Researcher: A phenylalanine sits beside a tryptophan on a loop of our target, a thioredoxin-dependent peroxiredoxin.

The target sequence is MTLADGSAAPEFALPDQHGRTVRLAEFRGNQAVVLVFFPFAFSATCRSELGELQARRSEFGRAGAELVAVSVDSKYALRAWAEREGFEFPLLADFWPHGEVARAYGAFLDGAGHAARATFGIDRGGVIRSSFSSPPGVARPFAAYEATLATLASG

The starting minibinder is VYYYYYFYYQQTEAFRYYAQLQRRRARRDRHLSPRERRRRLRQLEEQLRQDERDFEREMRGLRRAFRSRRLRRFFHV

Predicted complex (target, then binder):
């Protein structure tokens, strides 16, 4: 389902909630990326997960990583949701072609039509160093993010 | 089928909410004179019409993709 550690992270160029195109390549040589796929905006589980990420966003910065989330929602849905919930990190719209980036990461659930709860730690060289996921309806524990940040910091 | 209808409904309602937030933000910009604010609101409405056209185009593309064989196996149709 997900890409193996040591793989080159698939490139992407997606609009964020503000309409700016965010490219994986812009982080090359500058920051690691913690790329967080999630099913869709306005879900209670996703709200809880991303709320915790927002509350602890500074931990990502201290590790030299940018937190970036991706779902199949339109940028308009992501903007409305981010403003309501106070999410300040990039939320990327994998809306059209539907789920194309999630598919490239092996994170698209064909039967459901949306992304899995899958996270990839991508180092400054664009290489996946960590990946983890949770079953439908189950939040990813923050300890897994902490382990990912530790991995990215040591690489 | 159920996911498809729910998804369409949510994206459409979210677009309406987005538009209201943008209008609210523009009306509340206290650094603009009344004339400047009216100009900004006209520009915003023009942009929102373009945003709506773009959104509708993408939604039509998505609808067609859900009906086609390309996405058919997601819903066993």
């Amino acid at each position: 389902m997900t890409l193996a550690d040591g793989s080159a992270a698939p490139e992407f160029a997606l609009p964020d909630q503000h309409g700016r195109t965010v490219r994986l390549a812009e982080f090359r040589g500058n920051q690691a990326v913690v790329l967080v796929f999630f099913p869709f905006a306005f879900s209670a589980t996703c709200r809880s997960e991303l709320g915790e990420l927002q509350a602890r966003r500074s931990e990502f910065g201290r590790a030299g990583a940018e937190l970036v989330a991706v779902s199949v929602d339109s940028k308009y849905a992501l903007r409305a949701w981010a403003e309501r919930e106070g999410f300040e990190f990039p939320l990327l719209a994998d809306f059209w072609p539907h789920g194309e980036v999630a598919r490239a990461y092996g994170a698209f659930l064909d039967g459901a039509g949306h992304a899995a709860r899958a996270t990839f730690g991508i180092d400054r060289g664009g290489v996946i160093r960590s990946s983890f996921s949770s079953p439908p309806g189950v939040a990813r524990p923050f300890a897994a993010y902490e382990a990912t940040l530790a991995t990215l910091a040591s690489g | 089928v159920y996911y498809y209808y729910y998804f369409y409904y949510q994206q459409t309602e979210a677009f309406r909410y987005y538009a209201q937030l943008q209008r609210r933000r523009a009306r509340r910009d206290r650094h603009l004179s009344p004339r400047e604010r009216r100009r900004r609101l006209r520009q915003l409405e023009e942009q929102l019409r373009q945003d709506e056209r773009d959104f509708e185009r993408e939604m039509r593309g998505l609808r067609r993709a859900f009906r086609s064989r390309r996405l058919r196996r997601f819903f066993h149709v």

Modeller: Those are the target's Phe95 and Trp96, which face the binder's second helix. The first helix runs past target Asp73, Ser74 and Tyr76. Every structure and outcome here is a computer prediction, not a measurement.

Researcher: The starting design is our reference. One candidate changes binder Leu21 to Val and Leu71 to Tyr. Leu21 grazes target Glu83, and Leu71, in a loop, has no lasting contact. Could this cost some grip?

Modeller: No, the predicted grip tightens greatly, and this becomes the reference. Neither new residue holds the target, but the pose shifts: binder Gln11 gains Phe95, while binder Arg25 loses its salt bridge to Glu83. The contacts don't clearly explain the gain.

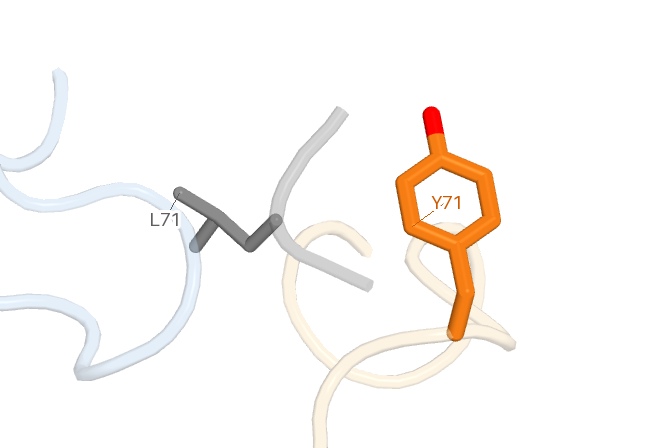
Leu71 to Tyr, with the old binder overlaid on the new pose, shows the old side chain in gray and the new in orange; target residues, blue elsewhere, are too distant to draw. Only one of the repeated predictions is pictured each time, with dashes for its possible hydrogen bonds; the discussion ignores those that don't recur across predictions.

Researcher: Choose a label for Gln11 to Gly with Arg25 to Ala: beneficial, detrimental or neutral. Gln11 hydrogen-bonds to target Asp73 and Ser74, and Arg25 lies near target Arg79.

Modeller: Strongly detrimental in the prediction, with no reliable placement of the binder. Glycine probably forfeits those hydrogen bonds and loosens the helix, though Ala25 may contribute.

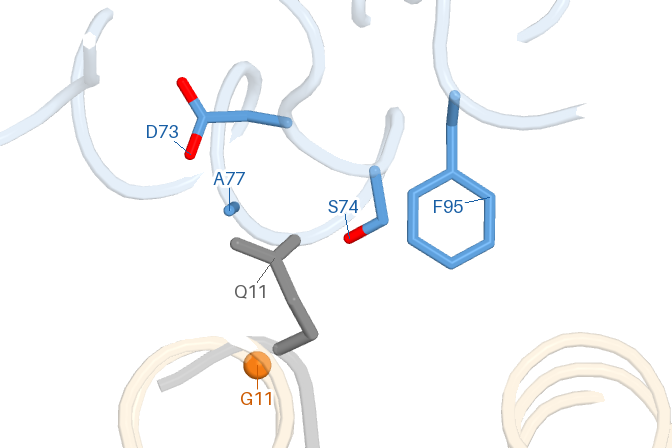
Gln11 to Gly, beside target Asp73, Ser74 and Phe95.

Researcher: Is Phe7 to Ile, Leu62 to Ala and Arg69 to Glu worth synthesizing? Phe7 touches target Val72, Asp73, Phe95 and His98; Leu62 touches the last two; Arg69 pairs with Asp110 near Arg103.

Modeller: No, predicted binding is far worse, and the pose is uncertain. Shrinking two hydrophobic side chains and reversing a charge could each hurt.

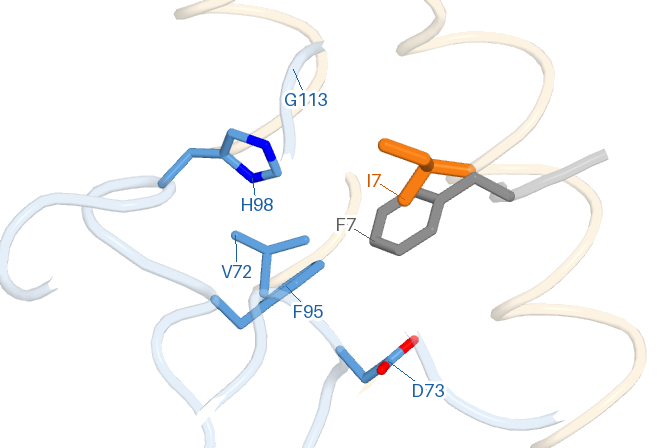
Phe7 to Ile, beside target Val72, Asp73, Phe95 and His98.

Researcher: What do Ala14 to Gly, Glu58 to Leu and Leu62 to Val do to the complex? Ala14 meets target Tyr76 and Ala77, Glu58 lies against Phe95 and Trp96, and Leu62 against Phe95 and His98.

Modeller: They weaken the modelled complex greatly. Leu58 and Val62 still reach the aromatic loop, but Gly14 only skims its partners, and binder Gln11 loses Phe95. Glycine and valine also suit helices less well, which may matter.

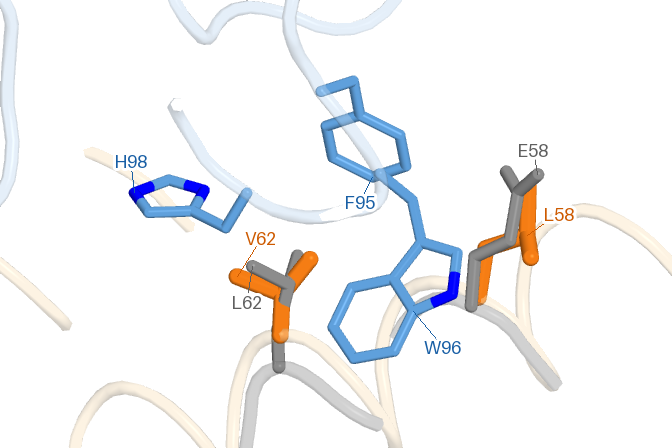
Leu62 to Val and Glu58 to Leu, beside target Phe95, Trp96 and His98.

Researcher: Could Gly61 to Ile with Arg69 to Val cost grip? Gly61 brushes target Trp96, and Arg69 has that Asp110 salt bridge.

Modeller: Yes, the predicted grip loosens sharply. Ile61 meets Trp96, but Val69 holds nothing and the pose shifts. Either added bulk or the lost bridge could be responsible.

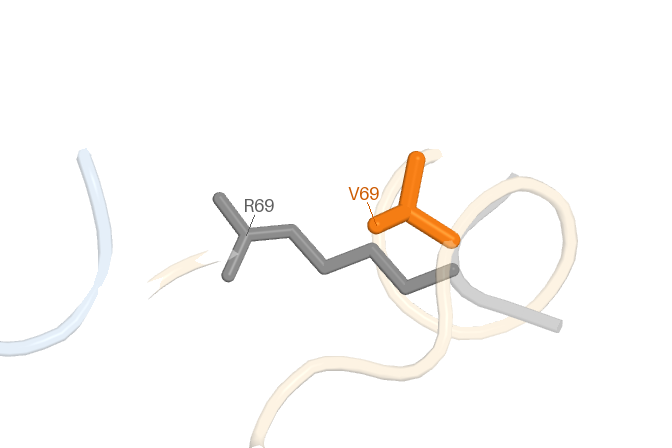
Arg69 to Val, with the old binder overlaid on the new pose and no target residue near enough to draw.

Researcher: How would you label Gln11 to Phe with Phe15 to Gly? Gln11 bonds to target Asp73 and Ser74, and Phe15 rests on Tyr76.

Modeller: Severely detrimental, as computed, and no dependable pose emerges. Phenylalanine cannot replace the amide's hydrogen bonds, and glycine offers Tyr76 no side chain, so both are suspects.

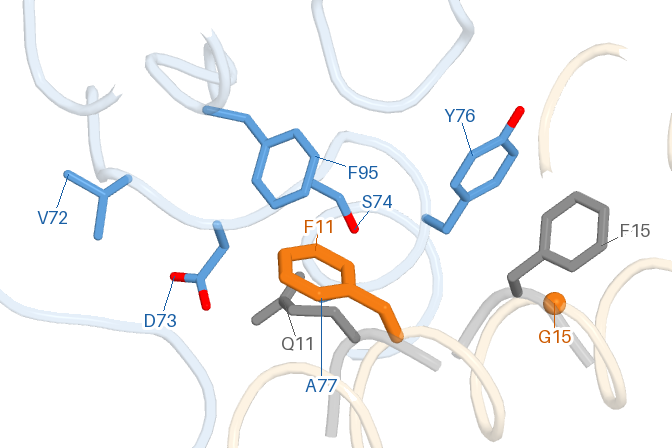
Gln11 to Phe and Phe15 to Gly, overlaid on the earlier pose beside target Asp73, Ser74 and Tyr76.

Researcher: Would you make Gln11 to Glu with Gln22 to Arg? Gln11 has those same partners, and Gln22 grazes target Arg79.

Modeller: No, it is predicted to bind worse. Glu11 keeps the Ser74 bonds but loses the one to Asp73, and Arg22 holds nothing. Placing an acid beside that aspartate probably brings repulsion.

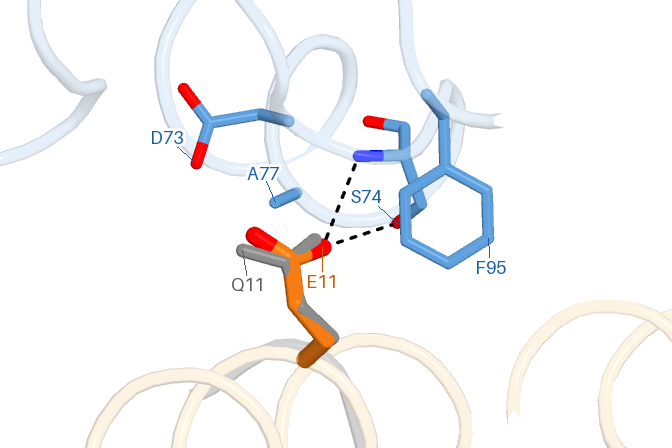
Gln11 to Glu, beside target Asp73 and Ser74.

Researcher: What is the effect of Phe15 to Leu with Glu58 to Ile? Phe15 touches target Tyr76, and Glu58 touches Phe95 and Trp96.

Modeller: A much weaker predicted complex. Both replacements keep their partners, although binder Gln11 loses Phe95. Perhaps the fit is poorer, but the contacts say little.

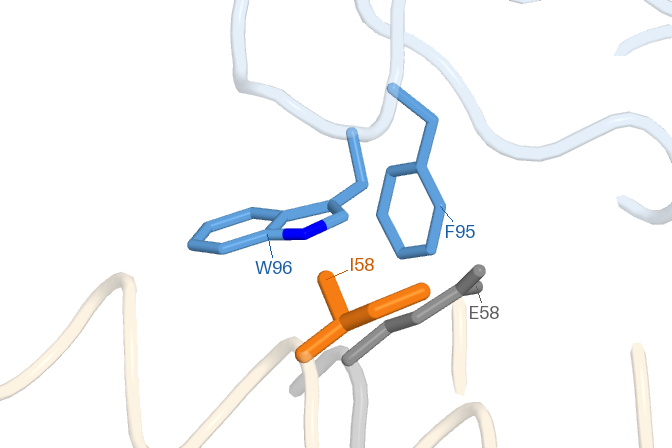
Glu58 to Ile, beside target Phe95 and Trp96.

Researcher: Could Ala14 to Gly, Glu58 to Leu and Leu62 to Thr cost grip? Ala14 faces target Tyr76 and Ala77, and the others cover the Phe95 loop.

Modeller: Yes, the modelled grip loosens greatly. Gly14 only skims the surface, Thr62 loses His98, and binder Gln11 and Phe55 lose Phe95. The packing around that ring seems to unravel.

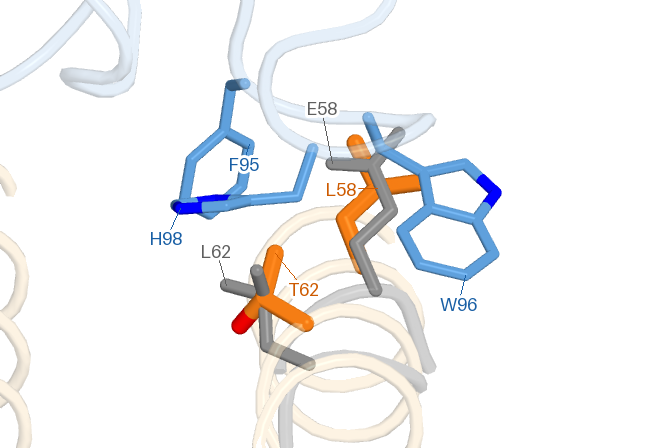
Leu62 to Thr and Glu58 to Leu, beside target Phe95, Trp96 and His98.

Researcher: Which label fits Ala14 to Val with Phe55 to Tyr? Ala14 touches target Tyr76 and Ala77, and Phe55 touches Tyr76 and Phe95.

Modeller: Predicted detrimental, by a wide margin. Val14 trades Tyr76 for target Phe42, while Tyr55 keeps both partners. A branched side chain may fit badly at 14, or the new hydroxyl may be costly to bury.

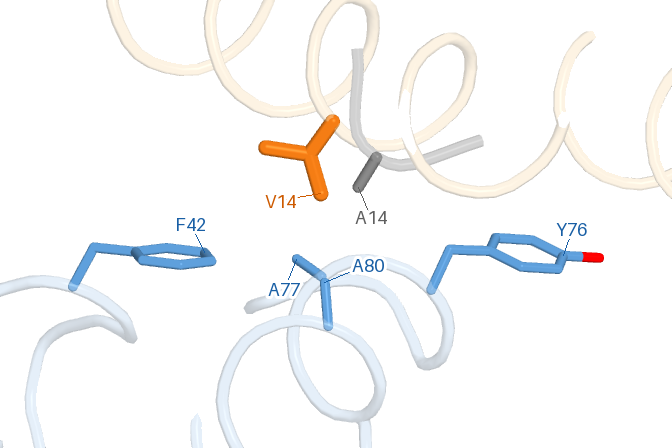
Ala14 to Val, beside target Phe42, Tyr76 and Ala77.

Researcher: Is Tyr5 to Glu, Thr12 to Leu and Tyr71 to Trp worth synthesizing? None of the old residues has a lasting target contact.

Modeller: Yes, likely worth it: predicted binding improves, and this becomes the reference. Trp71 nestles against target His98, Phe108, Ala112 and Gly113 and hydrogen-bonds to the Asp110 backbone. Its larger ring plausibly helps, though Glu5 and Leu12, still off the interface, could act through the helix.

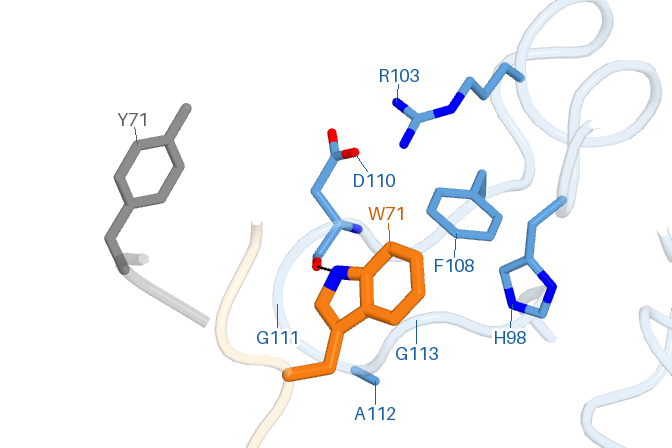
Tyr71 to Trp, with the old binder overlaid on the new pose, beside target His98, Phe108 and Asp110.

Researcher: What do Gln10 to Arg, Glu58 to Leu and Trp71 to Tyr do? Gln10 touches target Phe42, Glu58 touches Phe95 and Trp96, and Trp71 covers the Phe108 patch.

Modeller: They weaken the computed complex greatly. The pose shifts, Arg10 moves to target Phe40 and the Ala41 backbone, Leu58 loses Trp96, and Tyr71 makes only glancing contact. The blame can't be divided.

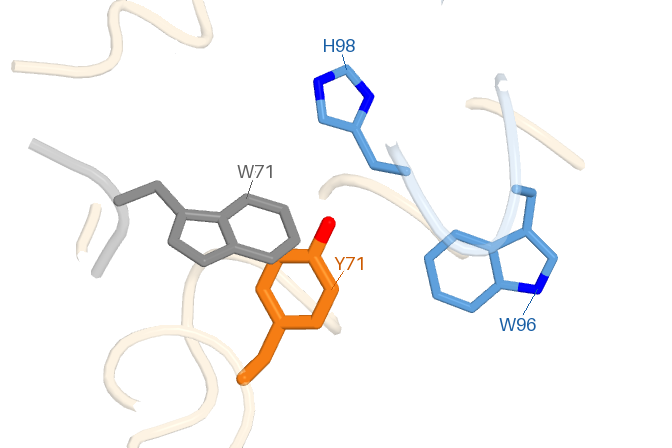
Trp71 to Tyr, with the old binder overlaid on the new pose, beside target Trp96 and His98.

Researcher: Could Ala65 to Val with Trp71 to Tyr cost grip? Ala65 brushes target Trp96, and Trp71 has that same patch.

Modeller: No, the predicted grip stays about as before, and the reference stands. Tyr71 keeps only Gly113, but Val65 meets Trp96 and binder Tyr4 gains Ala112 and Gly113. Either these compensate, or tryptophan matters less than its contacts suggest.

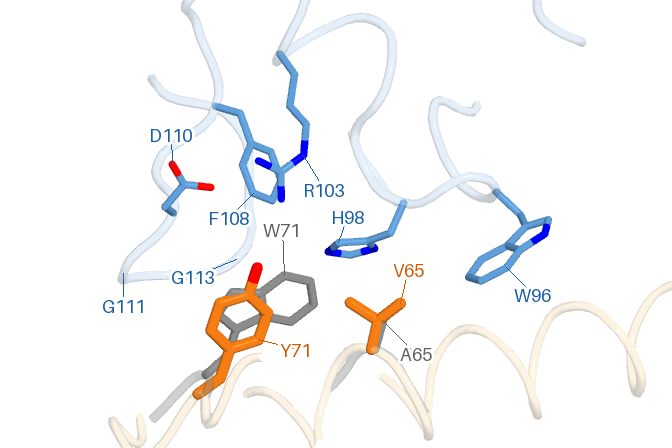
Trp71 to Tyr and Ala65 to Val, beside target Trp96, His98 and Gly113.

Researcher: Give a label for Glu58 to Leu with Arg72 to Ser. Glu58 lies against target Phe95 and Trp96, and Arg72, in the loop, grazes Gly111.

Modeller: Heavily detrimental in the model. Leu58 keeps both rings, Ser72 holds nothing, and binder Gln11 loses Phe95. Arg72 touches so little that suspicion falls on position 58, where glutamate may offer its carbon chain to the rings while leaving a charged tip in water.

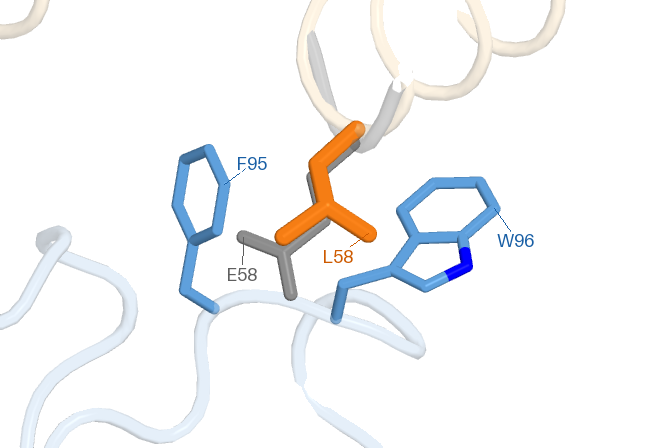
Glu58 to Leu, beside target Phe95 and Trp96.

Researcher: Would you synthesize Glu58 to Leu, Gly61 to Lys and Trp71 to Tyr? Glu58 touches both those rings, Gly61 brushes Trp96, and Trp71 covers the Phe108 patch.

Modeller: No, predicted binding is far worse. Leu58 keeps its partners, Lys61 reaches Trp96, and Tyr71 only skims target His98 and Arg103. Leu58 is again a suspect, though not isolated.

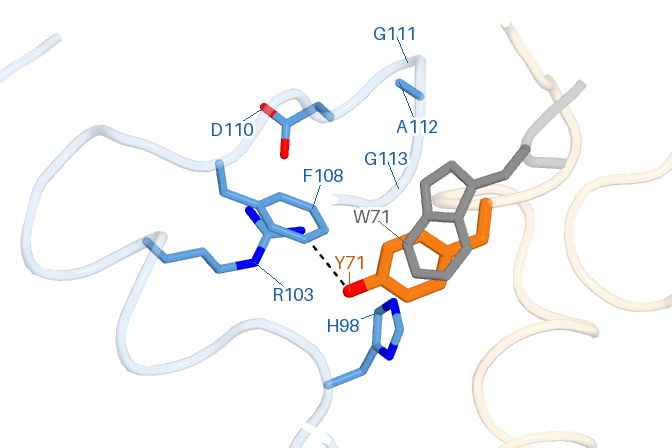
Trp71 to Tyr, beside target His98, Arg103 and Phe108.

Researcher: What about the complex with Gln10 to Arg, Arg28 to Asp and Phe66 to Tyr? Gln10 touches target Phe42, Arg28 has no partner, and Phe66 touches His98.

Modeller: Nothing notable happens to its predicted strength, so the reference stays. Arg10 keeps Phe42, Asp28 remains free, and Tyr66 leaves His98, suggesting that contact is dispensable.

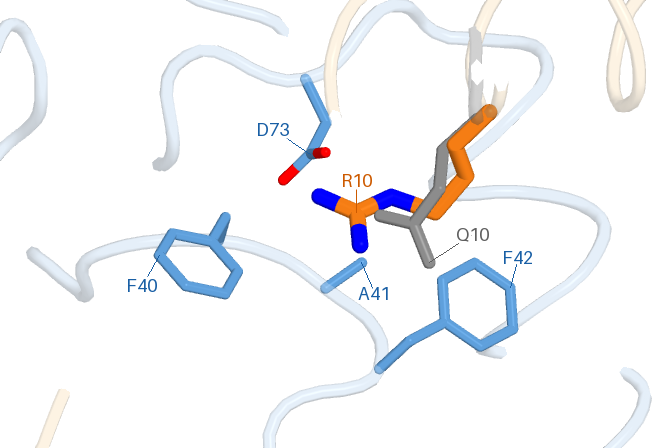
Gln10 to Arg, beside target Phe40, Ala41 and Phe42.

Researcher: Could Ala14 to Gly, Glu58 to Leu and Trp71 to Tyr cost grip? They start against target Tyr76 and Ala77, Phe95 and Trp96, and the Phe108 patch, respectively.

Modeller: Yes, the predicted grip loosens greatly. Tyr71 reaches Asp110, Ala112 and Gly113, and Leu58 keeps its rings, but Gly14 hardly touches and binder Gln11 loses Phe95. Since Tyr71 can be tolerated, the other changes look likelier causes.

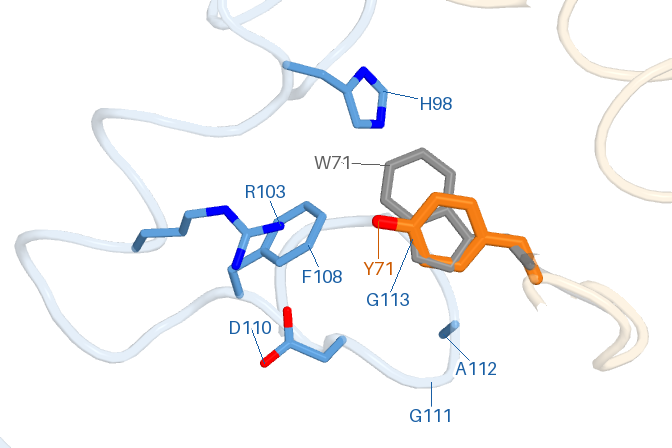
Trp71 to Tyr, beside target Asp110, Ala112 and Gly113.

Researcher: Which label suits Leu32 to Lys with Leu62 to Thr? Leu32 sits in a loop without target contact, and Leu62 touches target Phe95 and His98.

Modeller: Detrimental, by prediction. Lys32 stays free. Thr62 keeps His98 and hydrogen-bonds to the Phe95 backbone, but it and binder Gln11 stop packing against Phe95. The bond probably cannot repay the lost hydrophobic cover.

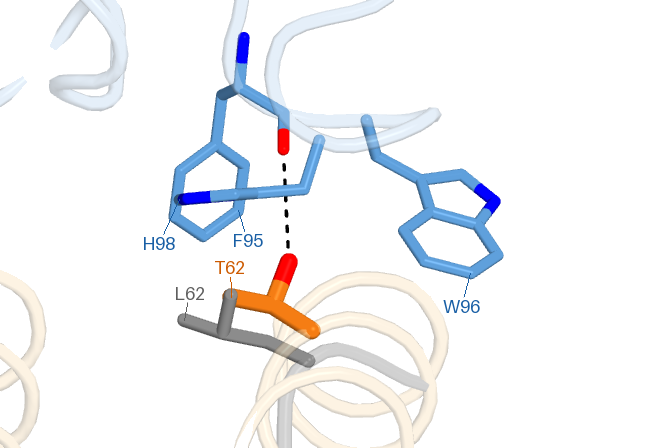
Leu62 to Thr, beside target Phe95, Trp96 and His98.

Researcher: Which design is best overall, and what does this target want?

Modeller: The reference carrying Glu5, Leu12, Val21 and Trp71, with a confident modelled interface and far better predicted binding than the start.

Its sequence is VYYYEYFYYQQLEAFRYYAQVQRRRARRDRHLSPRERRRRLRQLEEQLRQDERDFEREMRGLRRAFRSRRWRRFFHV

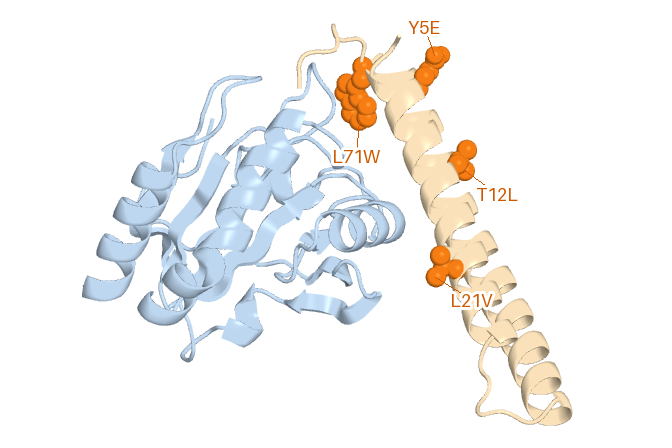
The final complex, with the target pale blue, the binder pale orange and side chains differing from the start as orange spheres.

Modeller: The predictions favor hydrophobic cover around target Phe95 and His98, supplied by binder Phe7, Phe55, Met59 and Leu62, and a neutral amide at binder position 11 for target Asp73 and Ser74. Against target Tyr76 they favor a small Ala14 and an aromatic Phe15. They also favor keeping Glu58 beside target Trp96, with a large aromatic residue at 71 toward target Phe108.

They disfavor glycine in place of contacting helix residues, an acid at 11, smaller side chains at 62, and leucine or isoleucine at 58. Every candidate changes several positions together, so each preference is an inference.